# Nanobody mutations at the interface with a Bacillales NAD-dependent DNA ligase

The target was the NAD-dependent DNA ligase from Bacillales, possibly a single domain of it.

Target sequence: MINKDNSEIIFFSDPVENLTHPFYKKQIVFTGALSTMTRSEASKQVKAYGGYLQGAVTQHTDFVVLGNKRRGISAKQHKAEQLIREGQDIQILIEDDFLWLISIPKKDDK

Starting nanobody (VHH) binder, numbered sequentially: QVQLVETGGGLVQPGGSLRLSCTASGFTVRDEFMTWYRQAPGKQRELVAVIFRYGTRTNYTDSVRGRFTISRDNTKNMVYLQMNSLKPEDTAVYYCNVPRGDSWGQGTQVTVSS

Computed backbone of the complex, before any changes:
Amino acid sequence: MINKDNSEIIFFSDPVENLTHPFYKKQIVFTGALSTMTRSEASKQVKAYGGYLQGAVTQHTDFVVLGNKRRGISAKQHKAEQLIREGQDIQILIEDDFLWLISIPKKDDK
Amino acid sequence: QVQLVETGGGLVQPGGSLRLSCTASGFTVRDEFMTWYRQAPGKQRELVAVIFRYGTRTNYTDSVRGRFTISRDNTKNMVYLQMNSLKPEDTAVYYCNVPRGDSWGQGTQVTVSS
Repeated sequence: MINKDNSEIIFFSDPVENLTHPFYKKQIVFTGALSTMTRSEASKQVKAYGGYLQGAVTQHTDFVVLGNKRRGISAKQHKAEQLIREGQDIQILIEDDFLWLISIPKKDDK
Repeated sequence: QVQLVETGGGLVQPGGSLRLSCTASGFTVRDEFMTWYRQAPGKQRELVAVIFRYGTRTNYTDSVRGRFTISRDNTKNMVYLQMNSLKPEDTAVYYCNVPRGDSWGQGTQVTVSS
């Protein structure tokens, strides 16, 4: 919590301008409970940046987000690691990576 | 004791190239989400490029896409920003940063001027 000031989290309602957010038009899977927010809130953040949520990891998955409250390596993480070894372009993110991505400052629009 | 030291800035003519280096200590760049930011006089600091932990996946702000390349050398614990086709609008102080830490270097000045 101390490393993650809520005032620095930027909610993007529409990622349309010249800002290309890393989640834009990307397929995201969550595994394990997040320590900082609910799955529902995390999902809303992804959708706000133009990302798409998946319930399972596939060869089309772009990001797999690991919640800090996960116990060991989940089936989703194992699948992602398998696909990565097979050459798929999948990025595993820890919860802190996710928090940073949804906190990227928006261009000054005032 | 996380430290980031940027080098490689300078004065260059439009269309020129520079390679910035970021030397990291106190952590391993392979294990981190690493970024470059820049700040022009009188402007807010803006994200330029990111390289994701453990791999080579990258992303760029639109104004530099196709011209700039972020990379890392895990054996030297360094991150680079190769800047090609430089424009006067790229004039700024450039900073590398590790978002997980609250640590910034002193930055390195890049000036693109004829």

All structures and statements about binding here come from computational prediction, not measurement.

## Aromatic positions in CDR1 and CDR2

Design 1 introduced F33Y into CDR1 of the starting sequence, the initial template, and computed binding went down. The binder's Phe33 had rested against the target's Trp100 and Leu101, two hydrophobic helix residues. The tyrosine variant could not be placed reliably, so one can only infer that the added hydroxyl was hard to accommodate there.

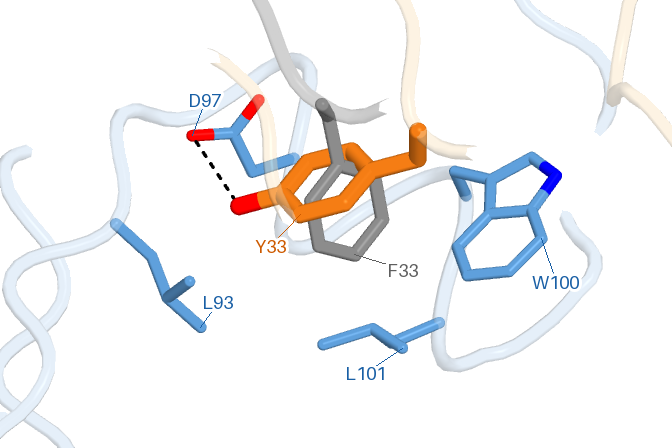
F33Y beside target Asp97, Trp100 and Leu101, with the old side chain in gray, the new one in orange and target residues in blue. The close-ups each come from a single predicted structure, whose polar contacts are dashed; some don't hold up in repeat predictions, and the text doesn't count them.

Design 2 combined F33G, F52E and N59R, and the modelled interface deteriorated sharply. In CDR2, Phe52 had lain against target Pro22, Phe63, Gln91 and Leu101, while Asn59 only grazed target Thr20, His21 and Pro22. No dependable binding mode emerged. Removing two aromatic rings and bringing a carboxylate to a largely nonpolar patch were plausible causes, but the mutations could not be separated.

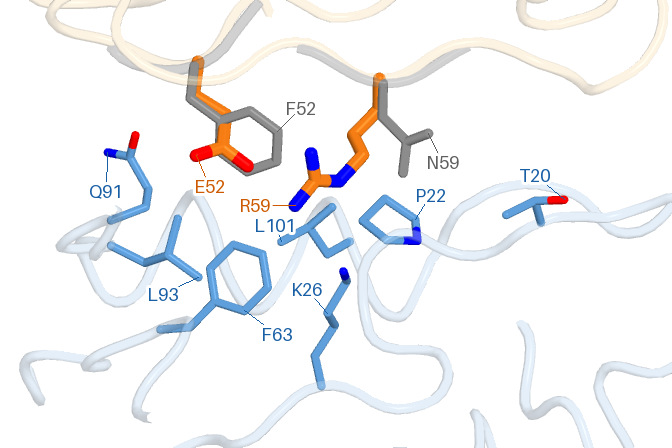
N59R and F52E, superimposed on the template's pose, near target Thr20, Pro22, Phe63, Gln91 and Leu101.

In design 3, F52M alone was predicted to be deleterious. Methionine preserved hydrophobicity but replaced the flat, rigid ring beside target Phe63 and Leu101 with a flexible chain. The pose became uncertain, suggesting that this patch needed a particular shape as well as nonpolar character.

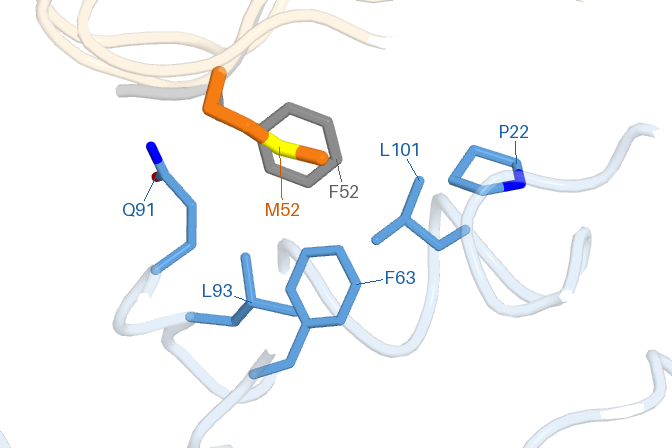
F52M with target Pro22, Phe63, Gln91, Leu93 and Leu101.

Design 4 paired F33Y with F52Y, and computed binding fell steeply. Both rings were retained, but each now brought a hydroxyl to a mostly hydrophobic surface, and no reliable complex was obtained. The loss exceeded that from F33Y alone, implying that tyrosine was also a poor fit at position 52.

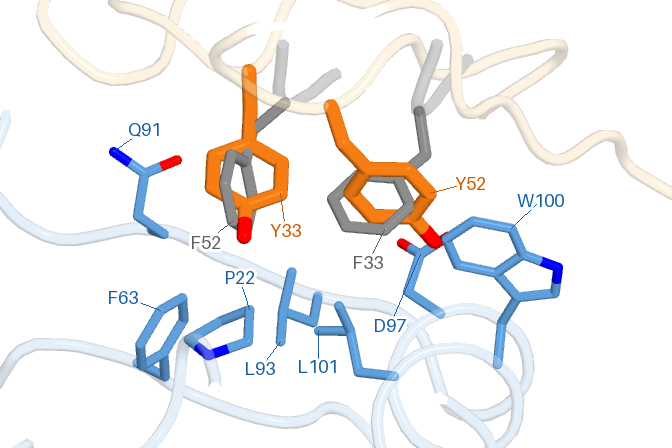
F52Y and F33Y with target Pro22, Phe63, Gln91, Trp100 and Leu101.

## CDR2 and the neighbouring loops

With R57Y in design 5, the modelled interface deteriorated. The binder's Arg57 had formed salt bridges with target Asp62 and Asp89, hydrogen-bonded to the Asp89 backbone and lain along Phe63 and Gln91. The variant's placement was uncertain. Tyrosine offered a broad surface but no positive charge for the aspartates, which probably explained the loss.

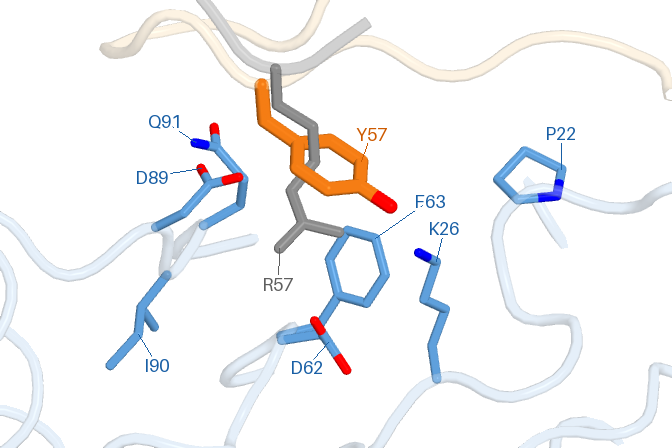
R57Y with target Asp62, Phe63, Asp89 and Gln91.

Design 6 carried D31E in CDR1, V50F in CDR2 and D102G in CDR3, and computed binding went up. Val50 had only brushed the target's Trp100, whereas Phe50 reached target Pro22, Trp100, Leu101 and Ile104. Positions 31 and 102 made no persistent contact before or after. The pose shifted, taking framework Leu47 away from target Ile104 and bringing framework Glu46 near the like-charged target Glu17.

Better filling of the hydrophobic surface by Phe50 was the likeliest explanation, although that mutation was not tested alone. Design 6, with all three mutations, became the template.

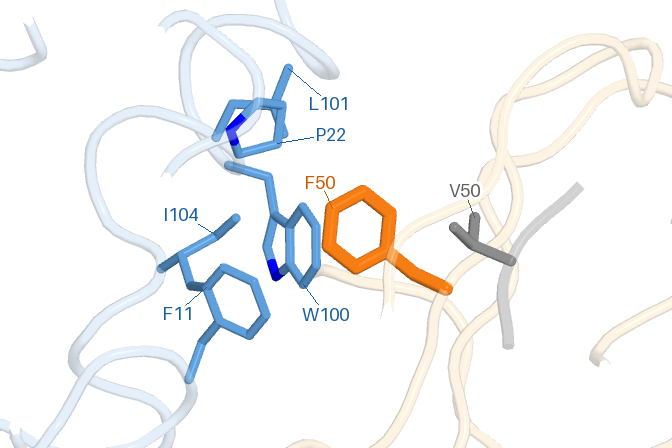
V50F with target Pro22, Trp100, Leu101 and Ile104.

F52V, in design 7, was predicted to be strongly deleterious. In the new template, Phe52 touched target Leu93 in addition to Pro22, Phe63, Gln91 and Leu101. The valine variant had no well-defined pose. Its short, branched side chain presumably could not span this patch, even with Phe50 present nearby.

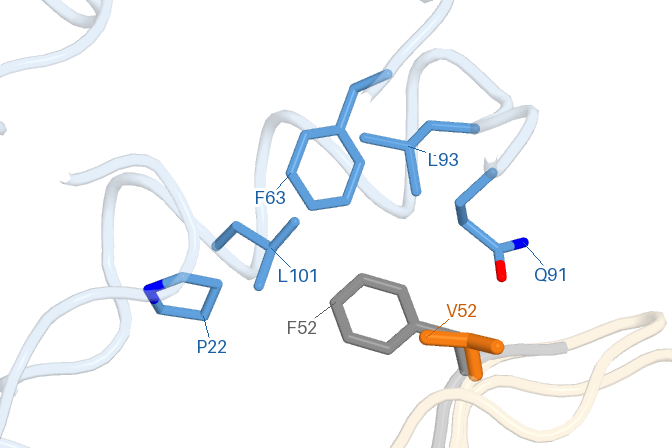
F52V, superimposed on the template's pose, with target Pro22, Phe63, Gln91, Leu93 and Leu101.

Design 8 brought together F33W, T35I and F52L, and computed binding dropped substantially. In the template, Phe33 contacted target Asp97, Trp100 and Leu101, and Thr35 also met Trp100. The mutations added bulk at both positions while removing the ring at 52. Crowding around Trp100 and poorer filling beside Phe63 were both possible, but the complex was too uncertain to distinguish them.

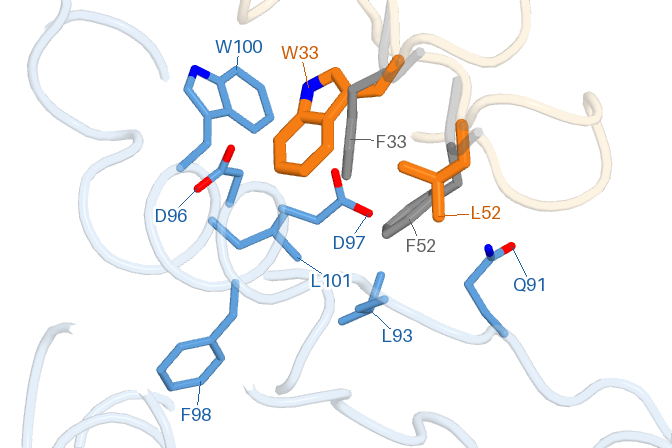
F33W and F52L, superimposed on the template's pose, with target Gln91, Leu93, Asp97, Trp100 and Leu101.

The N59G mutation of design 9 was predicted to be neutral. Asn59 had skimmed the target loop containing Leu19, Thr20 and Pro22, and glycine made no lasting contact. The pose shifted, and binder Glu46 no longer lay near target Glu17. The asparagine appeared to contribute little, and design 6 remained the template.

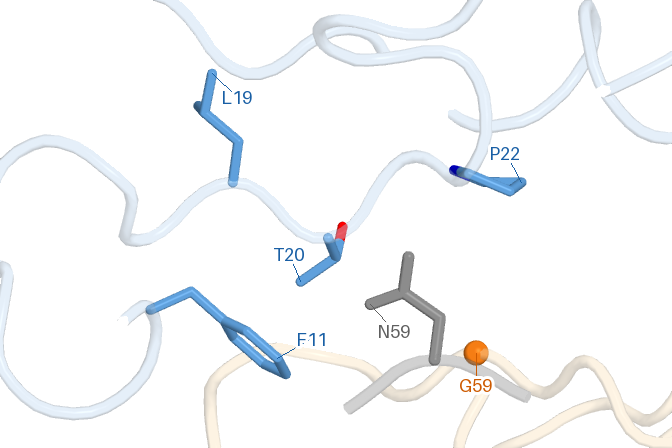
N59G near target Leu19, Thr20 and Pro22.

Computed binding went down when G55S and R57S were combined in design 10. In a shifted pose, Ser55 hydrogen-bonded to target Gln91, where glycine had made no stable contact. Ser57, however, lost all of the arginine's interactions with target Asp62, Phe63, Asp89 and Gln91. The new hydrogen bond and the removal of a positive charge near target Lys26 apparently did not compensate, in keeping with the result for R57Y.

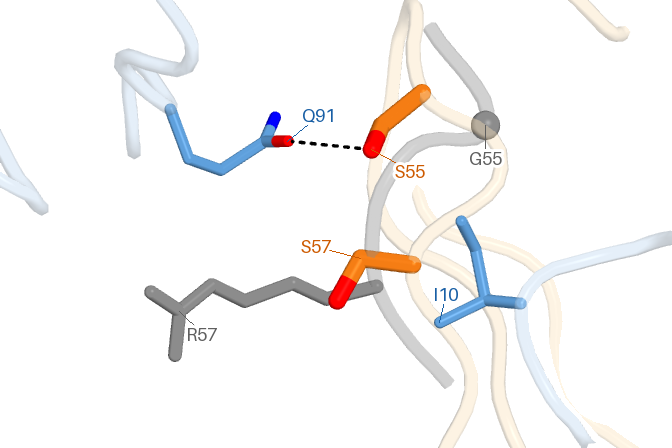
R57S and G55S with target Ile10 and Gln91, the template binder being superimposed on the new pose.

Design 11 contained R53V, and the modelled interface deteriorated markedly. The binder's Arg53 had extended along target Ile94 and Asp97, forming a salt bridge with the latter. Valine instead touched Gln91, and the nanobody adopted a different pose. The arginine's reach and charge therefore seemed to help set the binder's orientation.

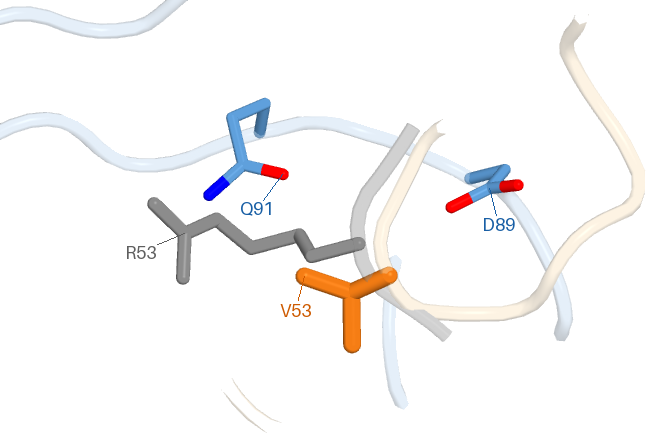
R53V with target Asp89 and Gln91, the template binder being superimposed on the new pose.

## CDR1 and CDR2 at the central patch and its rim

Design 12 applied F33Y to the design 6 template, and computed binding fell heavily. Phe33 had sat against target Asp97, Trp100 and Leu101, and its replacement again left the pose unresolved. As in design 1, a hydroxyl at the far end of the ring may have demanded more room or a better polar partner than the site offered.

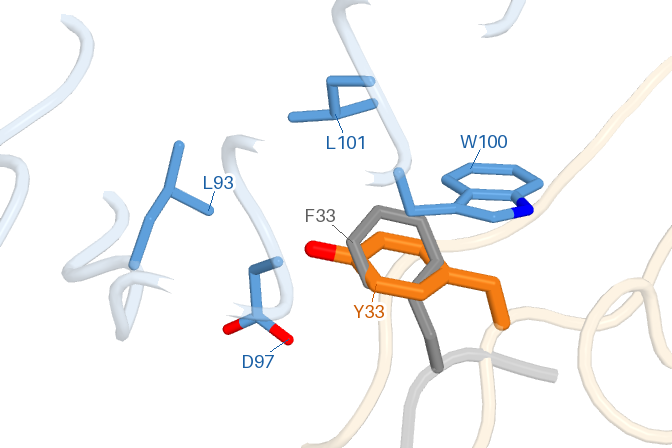
F33Y with target Leu93, Asp97, Trp100 and Leu101.

For design 13, F52L was predicted to be highly deleterious. Leucine retained contact with target Phe63, Gln91 and Leu101 in a shifted pose, but no longer reached Pro22 or Leu93. Together with the methionine and valine variants, this suggested that aliphatic side chains could not reproduce the coverage of a phenyl ring.

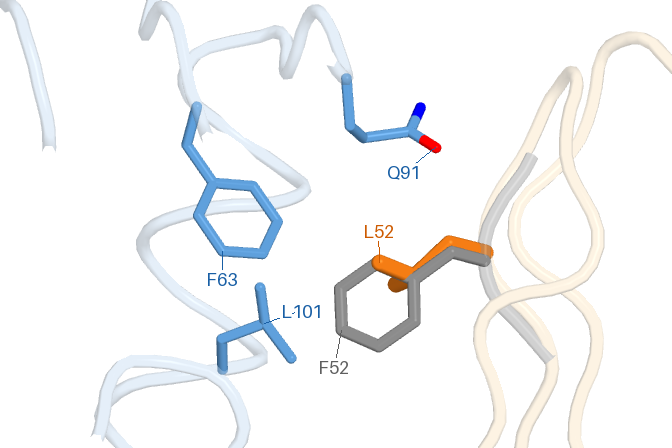
F52L with target Phe63, Gln91 and Leu101, the template binder being superimposed on the new pose.

N59I left computed binding essentially unchanged in design 14. Isoleucine settled against target Leu19, replacing the asparagine's glancing contacts with Leu19, Thr20 and Pro22. Since neither removing the side chain nor making it hydrophobic had much effect, position 59 appeared to be peripheral. The mutation was not retained.

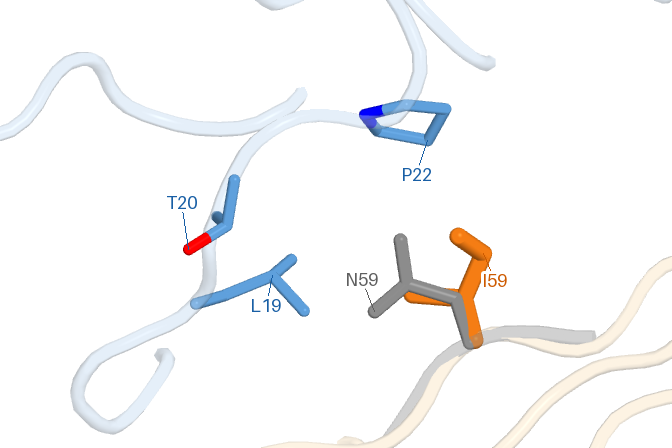
N59I with target Leu19, Thr20 and Pro22, the template binder being superimposed on the new pose.

## CDR1, CDR3 and the target's N-terminal segment

Design 15 combined F33T with R100F in CDR3, and the modelled interface improved. Thr33 gave up the ring's nonpolar contacts but hydrogen-bonded to target Asp97. At binder position 100, the arginine's salt bridge with target Asp96 was exchanged for phenylalanine contacts with target Ile9, Leu99 and Trp100. The pose shifted, and Phe50 lost contact with target Ile104.

One reading was that the new CDR3 ring took over some of the coverage of Trp100, while threonine's short reach suited Asp97 better than tyrosine's long one. Neither mutation was isolated, so the gain belonged to the pair. Design 15 became the template.

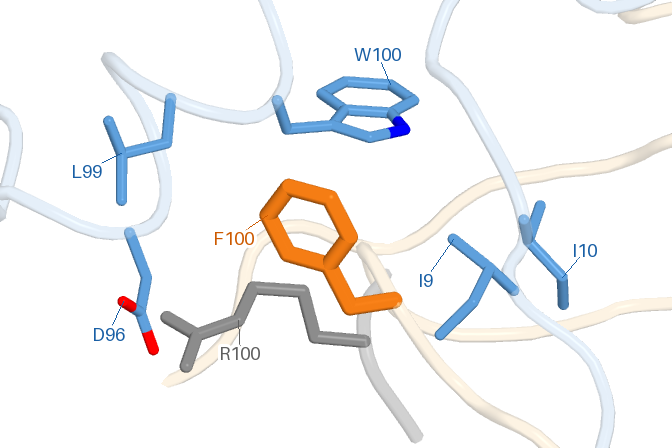
R100F with target Ile9, Asp96, Leu99 and Trp100, the template binder being superimposed on the new pose.

In design 16, G101Y was predicted to be beneficial. The binder's Gly101 had made only marginal contact with target Asn6, whereas tyrosine lay against target Ile2. Binder Glu32 also gained a salt bridge with target Lys4, and the backbone of binder Phe100 hydrogen-bonded to that of target Asp5. The ring may have helped hold the target's N-terminal segment against the nanobody, outweighing a new like-charge approach between binder Arg53 and target Lys4. The mutation was kept.

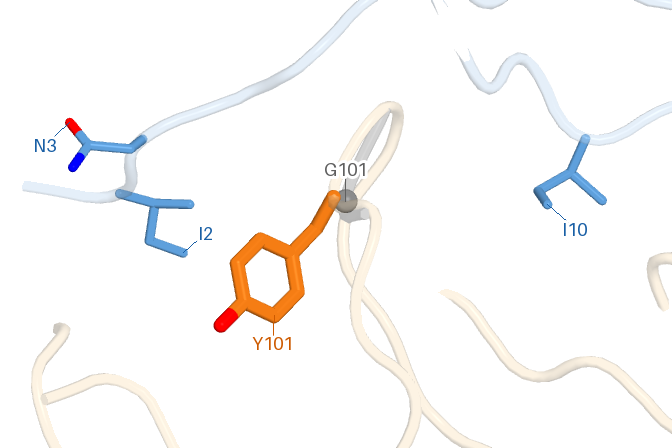
G101Y with target Ile2, Asn3 and Ile10.

## The complete interface

Design 16 was the best overall, carrying D31E, F33T, V50F, R100F, G101Y and D102G. Its computed binding was far above that of the starting nanobody, and its interface was predicted with confidence.

Final sequence: QVQLVETGGGLVQPGGSLRLSCTASGFTVREETMTWYRQAPGKQRELVAFIFRYGTRTNYTDSVRGRFTISRDNTKNMVYLQMNSLKPEDTAVYYCNVPFYGSWGQGTQVTVSS

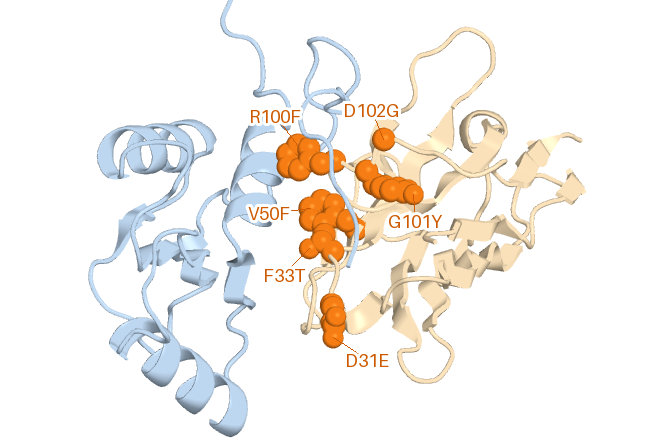
The whole final complex, with the target in pale blue, the binder in pale orange and side chains that differ from the start as orange spheres.

The predictions favored a hydrophobic core covering the target's Trp100 and Leu101 and extending to Pro22, Phe63 and Leu93. Phenylalanines at binder positions 50, 52 and 100 supplied much of it, supported by Thr35, Leu47 and Pro99. The evidence was clearest at position 52, where every design that replaced phenylalanine lowered computed binding.

Around this core, the predictions favored long, positively charged side chains: binder Arg53 for target Asp97, and binder Arg57 for target Asp62 and Asp89. Position 33 accepted a small hydrogen-bonding threonine, tested only together with Phe100. Tyrosine at binder position 101 extended the modelled interface to target Ile2, while position 59 tolerated glycine or isoleucine without benefit.

The changes to avoid, according to these predictions, were tyrosine at position 33, aliphatic or polar replacements for Phe52, and loss of either CDR2 arginine at 53 or 57.